# Mutating a nanobody against a putative PIN-family toxin

The target is a putative PIN-family toxin component of a toxin-antitoxin system from Candidatus Curtissbacteria, possibly a single domain of that protein. Its binding site combines a largely hydrophobic helical surface with a neighbouring patch rich in charged residues.

Target sequence: MRVILDANIIIGFLLTKGYIISSIFDYWENNRFTLLISNDILDEYRFILDRLIELKMIDKYKANTLLRIINKKAVKINVASKFNASPDRKDNRYLECGKDGKANYLVTRDKGDLLFMKNFKYTKIISASELLEILKGLDYTG

Starting nanobody: QVQLVETGGGLVQPGGSLRLSCTASGFTINGKMVTWYRQAPGKQRELVAVIIVSIGKTNYTDSVRGRFTISRDNTKNMVYLQMNSLKPEDTAVYYCNVDSRRSWGQGTQVTVSS

Predicted complex (target, then binder):
Amino acid sequence: MRVILDANIIIGFLLTKGYIISSIFDYWENNRFTLLISNDILDEYRFILDRLIELKMIDKYKANTLLRIINKKAVKINVASKFNASPDRKDNRYLECGKDGKANYLVTRDKGDLLFMKNFKYTKIISASELLEILKGLDYTG
Amino acid sequence: QVQLVETGGGLVQPGGSLRLSCTASGFTINGKMVTWYRQAPGKQRELVAVIIVSIGKTNYTDSVRGRFTISRDNTKNMVYLQMNSLKPEDTAVYYCNVDSRRSWGQGTQVTVSS
Repeated sequence: MRVILDANIIIGFLLTKGYIISSIFDYWENNRFTLLISNDILDEYRFILDRLIELKMIDKYKANTLLRIINKKAVKINVASKFNASPDRKDNRYLECGKDGKANYLVTRDKGDLLFMKNFKYTKIISASELLEILKGLDYTG
Repeated sequence: QVQLVETGGGLVQPGGSLRLSCTASGFTINGKMVTWYRQAPGKQRELVAVIIVSIGKTNYTDSVRGRFTISRDNTKNMVYLQMNSLKPEDTAVYYCNVDSRRSWGQGTQVTVSS
């Protein structure tokens, strides 16, 4: 199962440690899905986290450790596609990675733009709670 | 088509208050991180305040903590910066930015002077 995470999921993991997002990262750590990234997505993660570190909202060591783990473990996609499907240019970087990386899911908290799309090409756009339900469902089909 | 417009600046006496507005059009701010910056003449642009709209977390730079309040209205697709107890050193052009965007708008001028 190939998954792309919007930066707002990464932020949620570092700032809130809520049950849903923490469980998703536990599944990822246990290799229950493949995280996809691109250069543009990794740059977006780094940019947002640097701002939060500067504002002293997150611990620099924890943020840099997470980015190092993502850069080492995630599958990097060489993105060639260009889209203007979302009015937010940043969202299009995720959609491009989804198409070129053959992502099953793009996971986001963006209730306004991305979640209303529901699908883009072969990629389903879902919430964190929806991904967790899918992952739990796979555990039951043993 | 995607725009952020800052409004609400003006001339105010020391100790006064202003409320700045950041209006987003062409996209929704829900799920975004919105940051206020300011730039005084001859100085570098500096961070002022941030709101992570999806989780409601805020923070402030030390020079404005306790005086400024960042907030949101998702129904109007707006973020606000309430500035109280204004000082002459708060004089600057104020910009809002969504961290997925790296271009700057025109900003709104705040001048604190008697």

All structures and binding outcomes here were computed, and none were measured. Numbering runs sequentially along each chain rather than following an antibody scheme.

Initially, the nanobody's CDR1 reached the target's Asp88, Asp110 and Asp113, CDR2 covered Ile11, Leu15, Leu52 and Met57, and CDR3 lay by Phe47 and Lys90. Each variant was built on and compared with the incumbent, the best design up to then. Mutations always refer to the nanobody.

## G26H and N59L

G26H with N59L was predicted to diminish binding. CDR1's Gly26 had only grazed the target's Pro87, while CDR2's Asn59 had hydrogen-bonded to the target's Leu55 backbone. A leucine side chain cannot make that bond, but the variant had no reliable pose, leaving the cause open.

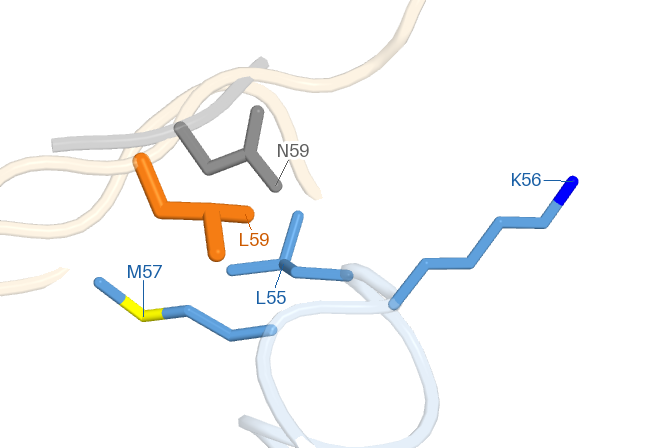
N59L near the target's Leu55, Lys56 and Met57, with the old side chain gray, the new one orange and target residues blue. Each close-up shows one of several predicted models, with close polar atoms joined by dashes; only those that persist from model to model count as bonds in the text.

## F27R and G31R

The modelled interaction got weaker with F27R and G31R, both in CDR1. Phe27 had been peripheral, whereas the Gly31 backbone had hydrogen-bonded to the target's Asn8. Arginine may have crowded that close approach, though no dependable pose emerged to check.

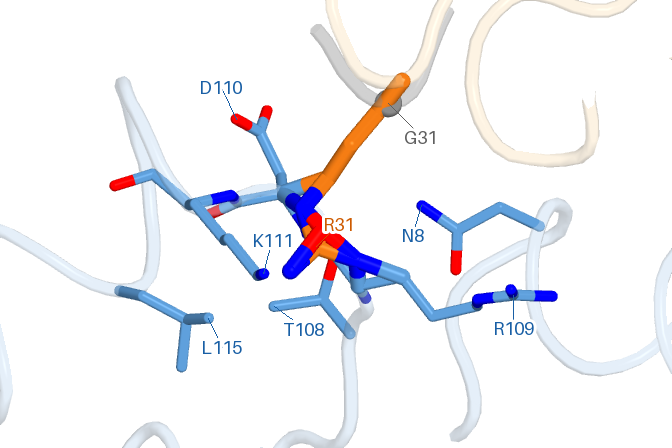
G31R near the target's Asn8, Arg109 and Asp110.

## N59T and S100D

Predicted binding held about level with N59T and S100D. Thr59 still touched the target's Leu55 and Met57, without the hydrogen bond. In CDR3, Asp100 exchanged serine's contact with the target's Lys90 for a salt bridge to Arg51, while the nanobody's Lys32 lost its bridge to Asp113. Gains and losses may have cancelled.

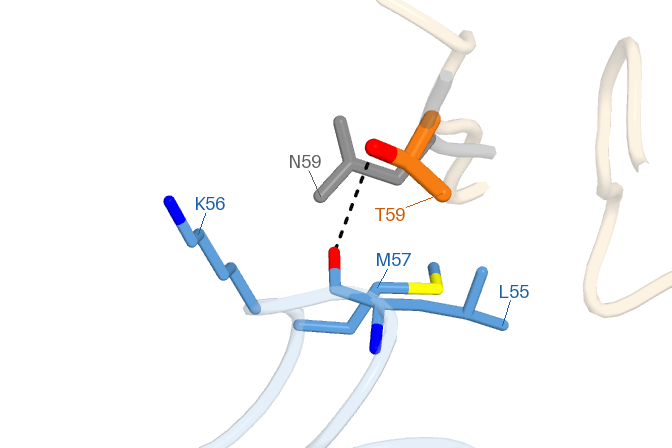
N59T beside the target's Leu55, Lys56 and Met57.

## K57L

On its own, K57L in CDR2 was predicted to diminish binding. Lys57 had rested against the target's Leu15, a seemingly suitable neighbour for leucine, yet the variant could not be placed reliably. The contacts did not explain this.

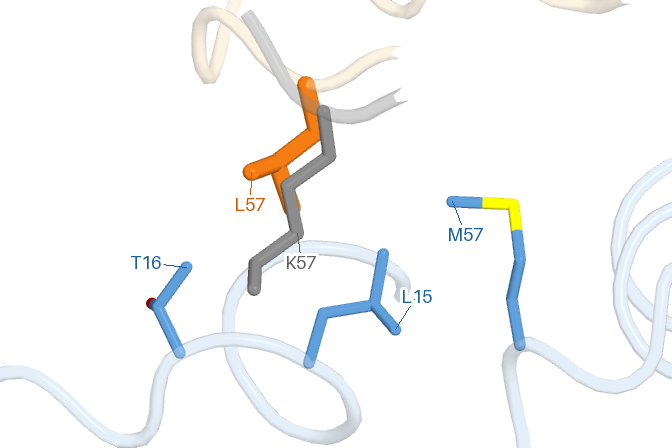
K57L near the target's Leu15, Thr16 and Met57.

## K32H and M33K

K32H plus M33K made the modelled interaction much weaker, and no credible pose remained. In CDR1, Lys32 had formed salt bridges with the target's Asp88, Asp110 and Asp113, and Met33 had nestled against Ile48, Arg51 and Leu52. Histidine is mostly uncharged, and lysine would put positive charge on a greasy patch beside an arginine, so either could have hurt.

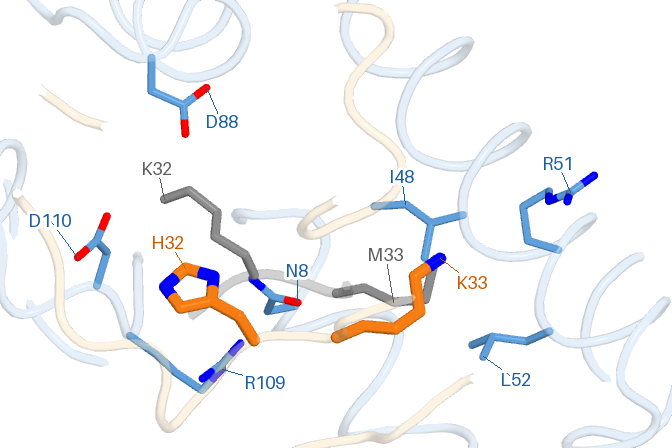
K32H and M33K near the target's Ile48, Arg51, Leu52, Asp88 and Asp110.

## I52V

I52V left predicted binding essentially unchanged. The shorter CDR2 side chain kept the target's Ile11 but no longer reached Leu52. Elsewhere, the nanobody's Lys32 and Asp62 gained salt bridges, while its Thr28 and Lys57 lost contacts.

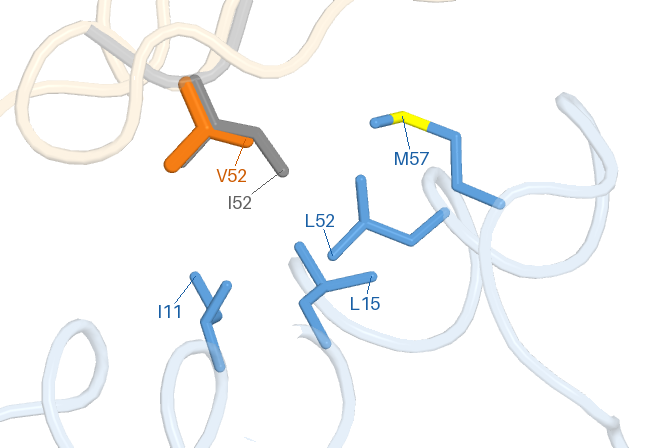
I52V among the target's Ile11, Leu15, Leu52 and Met57.

## N30D and G31L

Together, N30D and G31L in CDR1 were predicted to diminish binding. Asn30 had skimmed the target's Asp110 and Lys111, and Gly31 had bonded to Asn8. With no trustworthy pose, both charge repulsion from Asp110 and crowding at position 31 remained possible explanations.

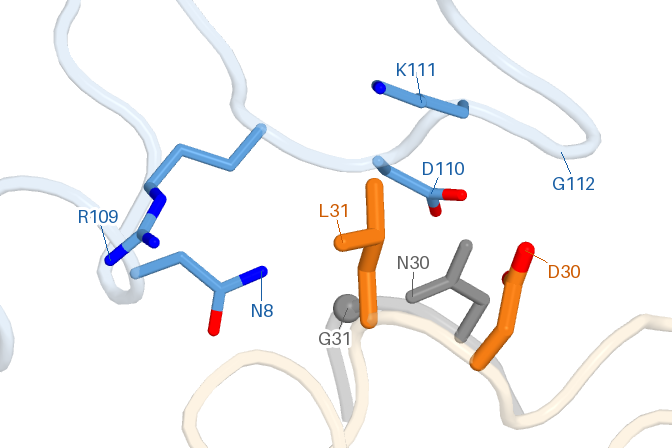
N30D and G31L near the target's Asn8, Asp110 and Lys111.

## D99E and S100D

The CDR3 pair D99E and S100D made little difference to the modelled interaction. Position 99 stayed marginal, now brushing the target's Arg51. This time Asp100 sat near the like-charged Glu44, so its earlier bridge to Arg51 seemed to depend on context.

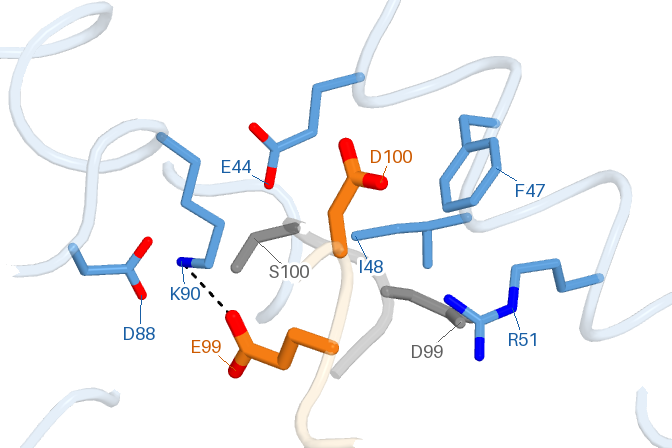
D99E and S100D near the target's Glu44, Phe47, Arg51 and Lys90.

## F27I and K32L

Predicted binding was roughly the same after F27I and K32L. Neither new residue contacted the target consistently, so Lys32's salt bridges vanished, as did its unfavourable proximity to the target's Lys90. That relief may have compensated, but the bridges were apparently dispensable here.

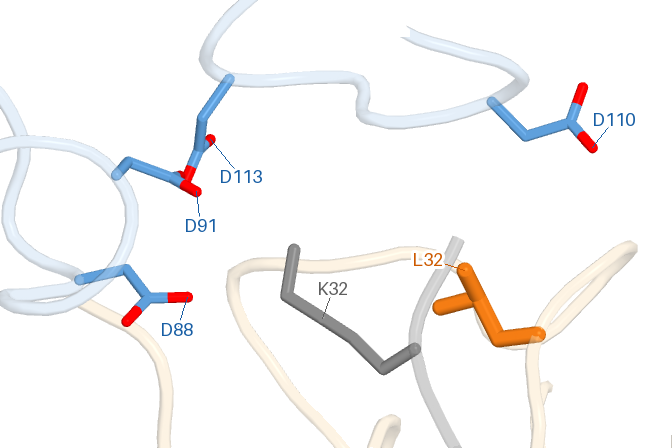
K32L near the target's Asp88, Asp91, Asp110 and Asp113.

## N30L

N30L had no appreciable effect on predicted binding. Leucine leaned on the target's Lys111, which asparagine had only skimmed, while the nanobody's Lys57 lost touch with Leu15. The starting design remained the incumbent.

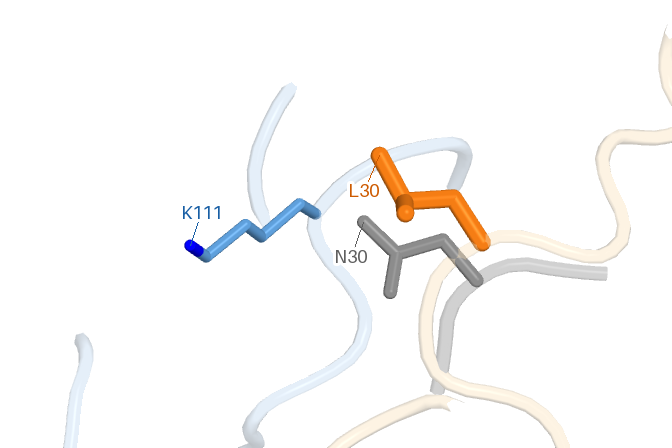
N30L beside the target's Lys111.

## G26K and I55Y

G26K with I55Y was predicted to boost binding, and this variant became the incumbent. Like glycine, Lys26 hardly met the target's Pro87. In CDR2, Tyr55 kept isoleucine's contacts with the target's Leu15 and Thr16, added Ile11, Gly12 and Arg109, and hydrogen-bonded to the backbones of Asn8 and Gly12. A broad ring with a polar tip plausibly suited this spot, although neither mutation was tested alone.

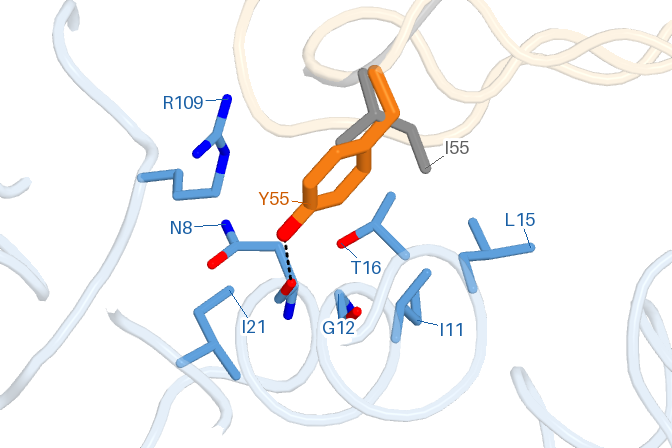
I55Y among the target's Asn8, Ile11, Gly12, Leu15, Thr16 and Arg109.

## T58Y

The modelled interaction got stronger with T58Y, which was also carried forward. This CDR2 position only brushed the target's Met57, before and after. However, the nanobody's Leu47, Val50 and Ser100 gained contacts with Arg51, Leu52 and Glu44, respectively, while its Thr28 and Asp99 lost some. The benefit was probably indirect, perhaps a small change in seating.

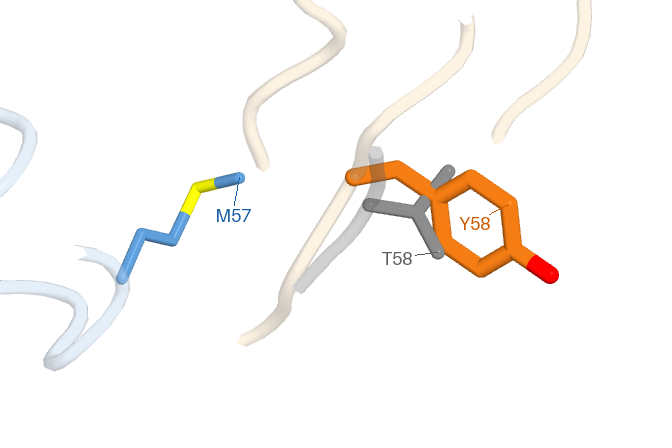
T58Y near the target's Met57.

## M33W and N59Q

Combining M33W and N59Q was predicted to diminish binding. Trp33 added the target's Ile11 and Arg51 to methionine's Ile48 and Leu52 contacts, but Gln59 lacked asparagine's bond to the Leu55 backbone. The nanobody's Val50 also lost Leu52, and its Tyr55 lost the bond to Gly12. Since the Leu55 bond had earlier gone without a net penalty, tryptophan's bulk was a plausible but unproven cause.

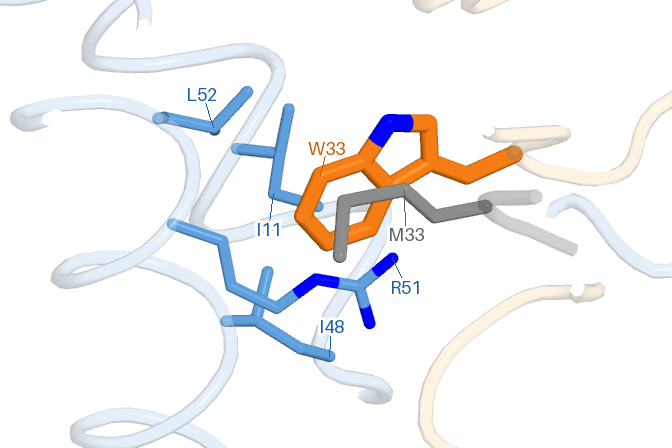
M33W against the target's Ile11, Ile48, Arg51 and Leu52.

## Y55R and D99E

With Y55R and D99E, the modelled interaction became far weaker. Arg55 lost tyrosine's backbone hydrogen bonds and much of its packing, and placed positive charge beside the target's Arg109. Glu99 kept aspartate's salt bridge to the target's Lys90 and still had acidic neighbours. The nanobody's Gly31 also lost its bond to Asn8. D99E had been tolerated in another pairing, making Y55R the likelier cause.

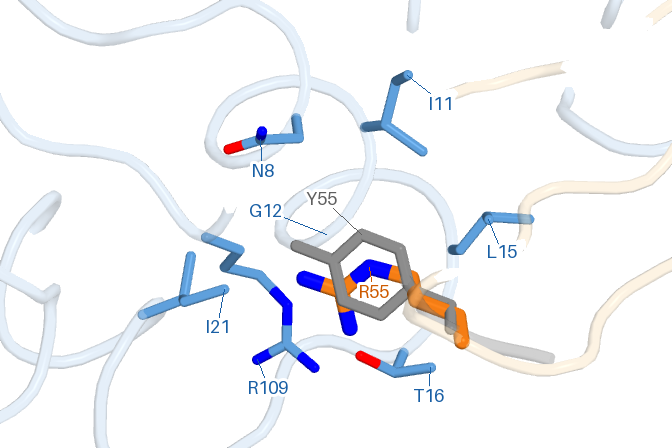
Y55R near the target's Asn8, Gly12, Thr16 and Arg109.

## T28Y and K32R

T28Y and K32R, both in CDR1, were predicted to boost binding greatly, giving a new incumbent. Tyr28 traded threonine's contact with the target's Gly112 for a backbone hydrogen bond to Asp113. Arg32 bridged Asp88, Asp91 and Asp113, where lysine had bridged Asp88, Asp91 and Asp110, and its like-charged neighbour became Lys111 instead of Lys90. The nanobody's Asn30 and Ser54 now engaged Asp110. Arginine's broad charged group may have fitted the acidic cluster better, but the two mutations were not separated.

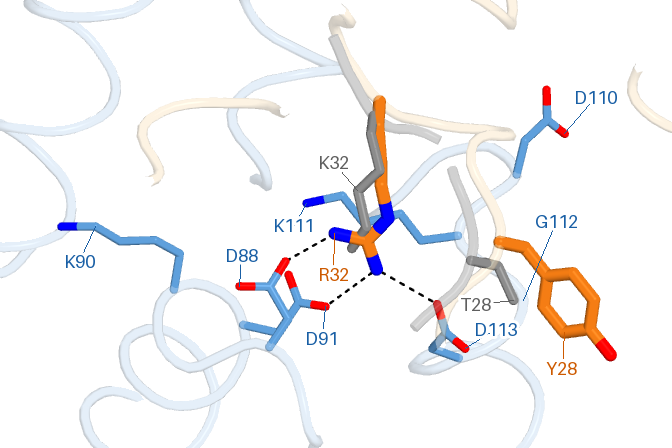
T28Y and K32R near the target's Asp88, Asp91, Asp110, Lys111 and Asp113.

## K26V and N30A

A much weaker modelled interaction followed K26V and N30A. Val26 settled against the target's Pro87, which lysine had only grazed, while Ala30 lost asparagine's contact with Asp110. The backbone bonds from the nanobody's Tyr28 to Asp113 and Gly31 to Asn8 disappeared too, suggesting that CDR1 had shifted. Either mutation could have been responsible.

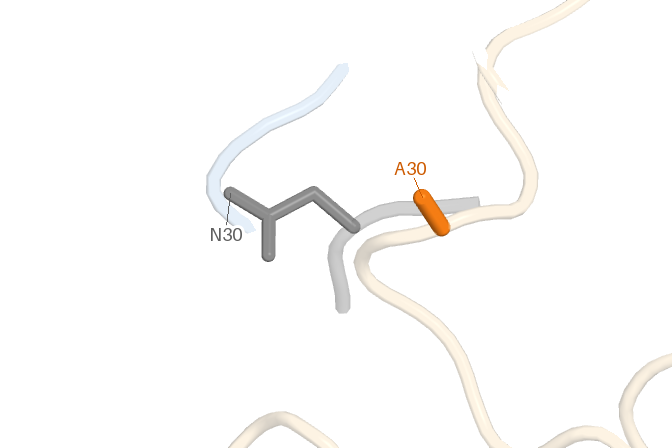
N30A, with the old binder laid onto the new pose and no target residue close enough to draw.

## What the predictions favor

The best design carried G26K, T28Y, K32R, I55Y and T58Y. It had a confidently modelled interface and was predicted to bind far more strongly than the start.

Final nanobody: QVQLVETGGGLVQPGGSLRLSCTASKFYINGRMVTWYRQAPGKQRELVAVIIVSYGKYNYTDSVRGRFTISRDNTKNMVYLQMNSLKPEDTAVYYCNVDSRRSWGQGTQVTVSS

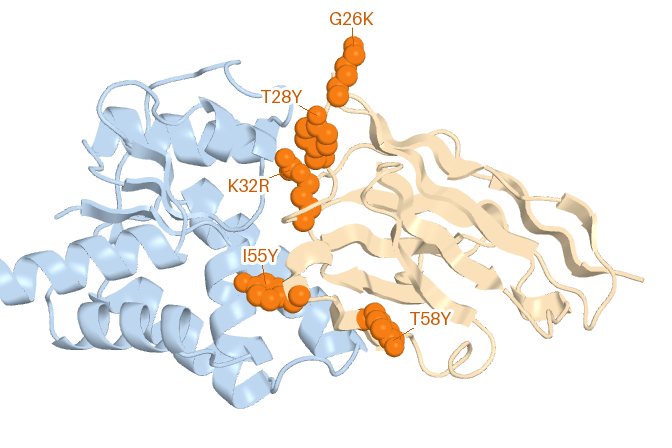
The final complex, with the target pale blue, the binder pale orange and side chains that differ from the start as orange spheres.

In CDR1, the predictions favor arginine at 32 facing the target's Asp88, Asp91 and Asp113, together with tyrosine at 28. They also support keeping Asn30 by the target's Asp110 and Gly31 by Asn8, though the evidence for these choices came from paired mutations.

In CDR2, they favor tyrosine at 55, lying across the target's Ile11, Gly12 and Thr16 and bonding to the Asn8 backbone, and tyrosine at 58, apparently acting indirectly. Medium-sized hydrophobic side chains at nanobody positions 33, 47, 50 and 52 covered the surface around the target's Ile48, Leu52 and Leu55, with Asn59 bonding at its edge.

The models argue against leucine at 57 and, less directly, against positive charge at 33 or 55, tryptophan at 33, bulk at 31, and K26V combined with N30A. Extra local contacts or a new salt bridge were not enough by themselves, so each mutation is best judged by what happens across the whole predicted interface.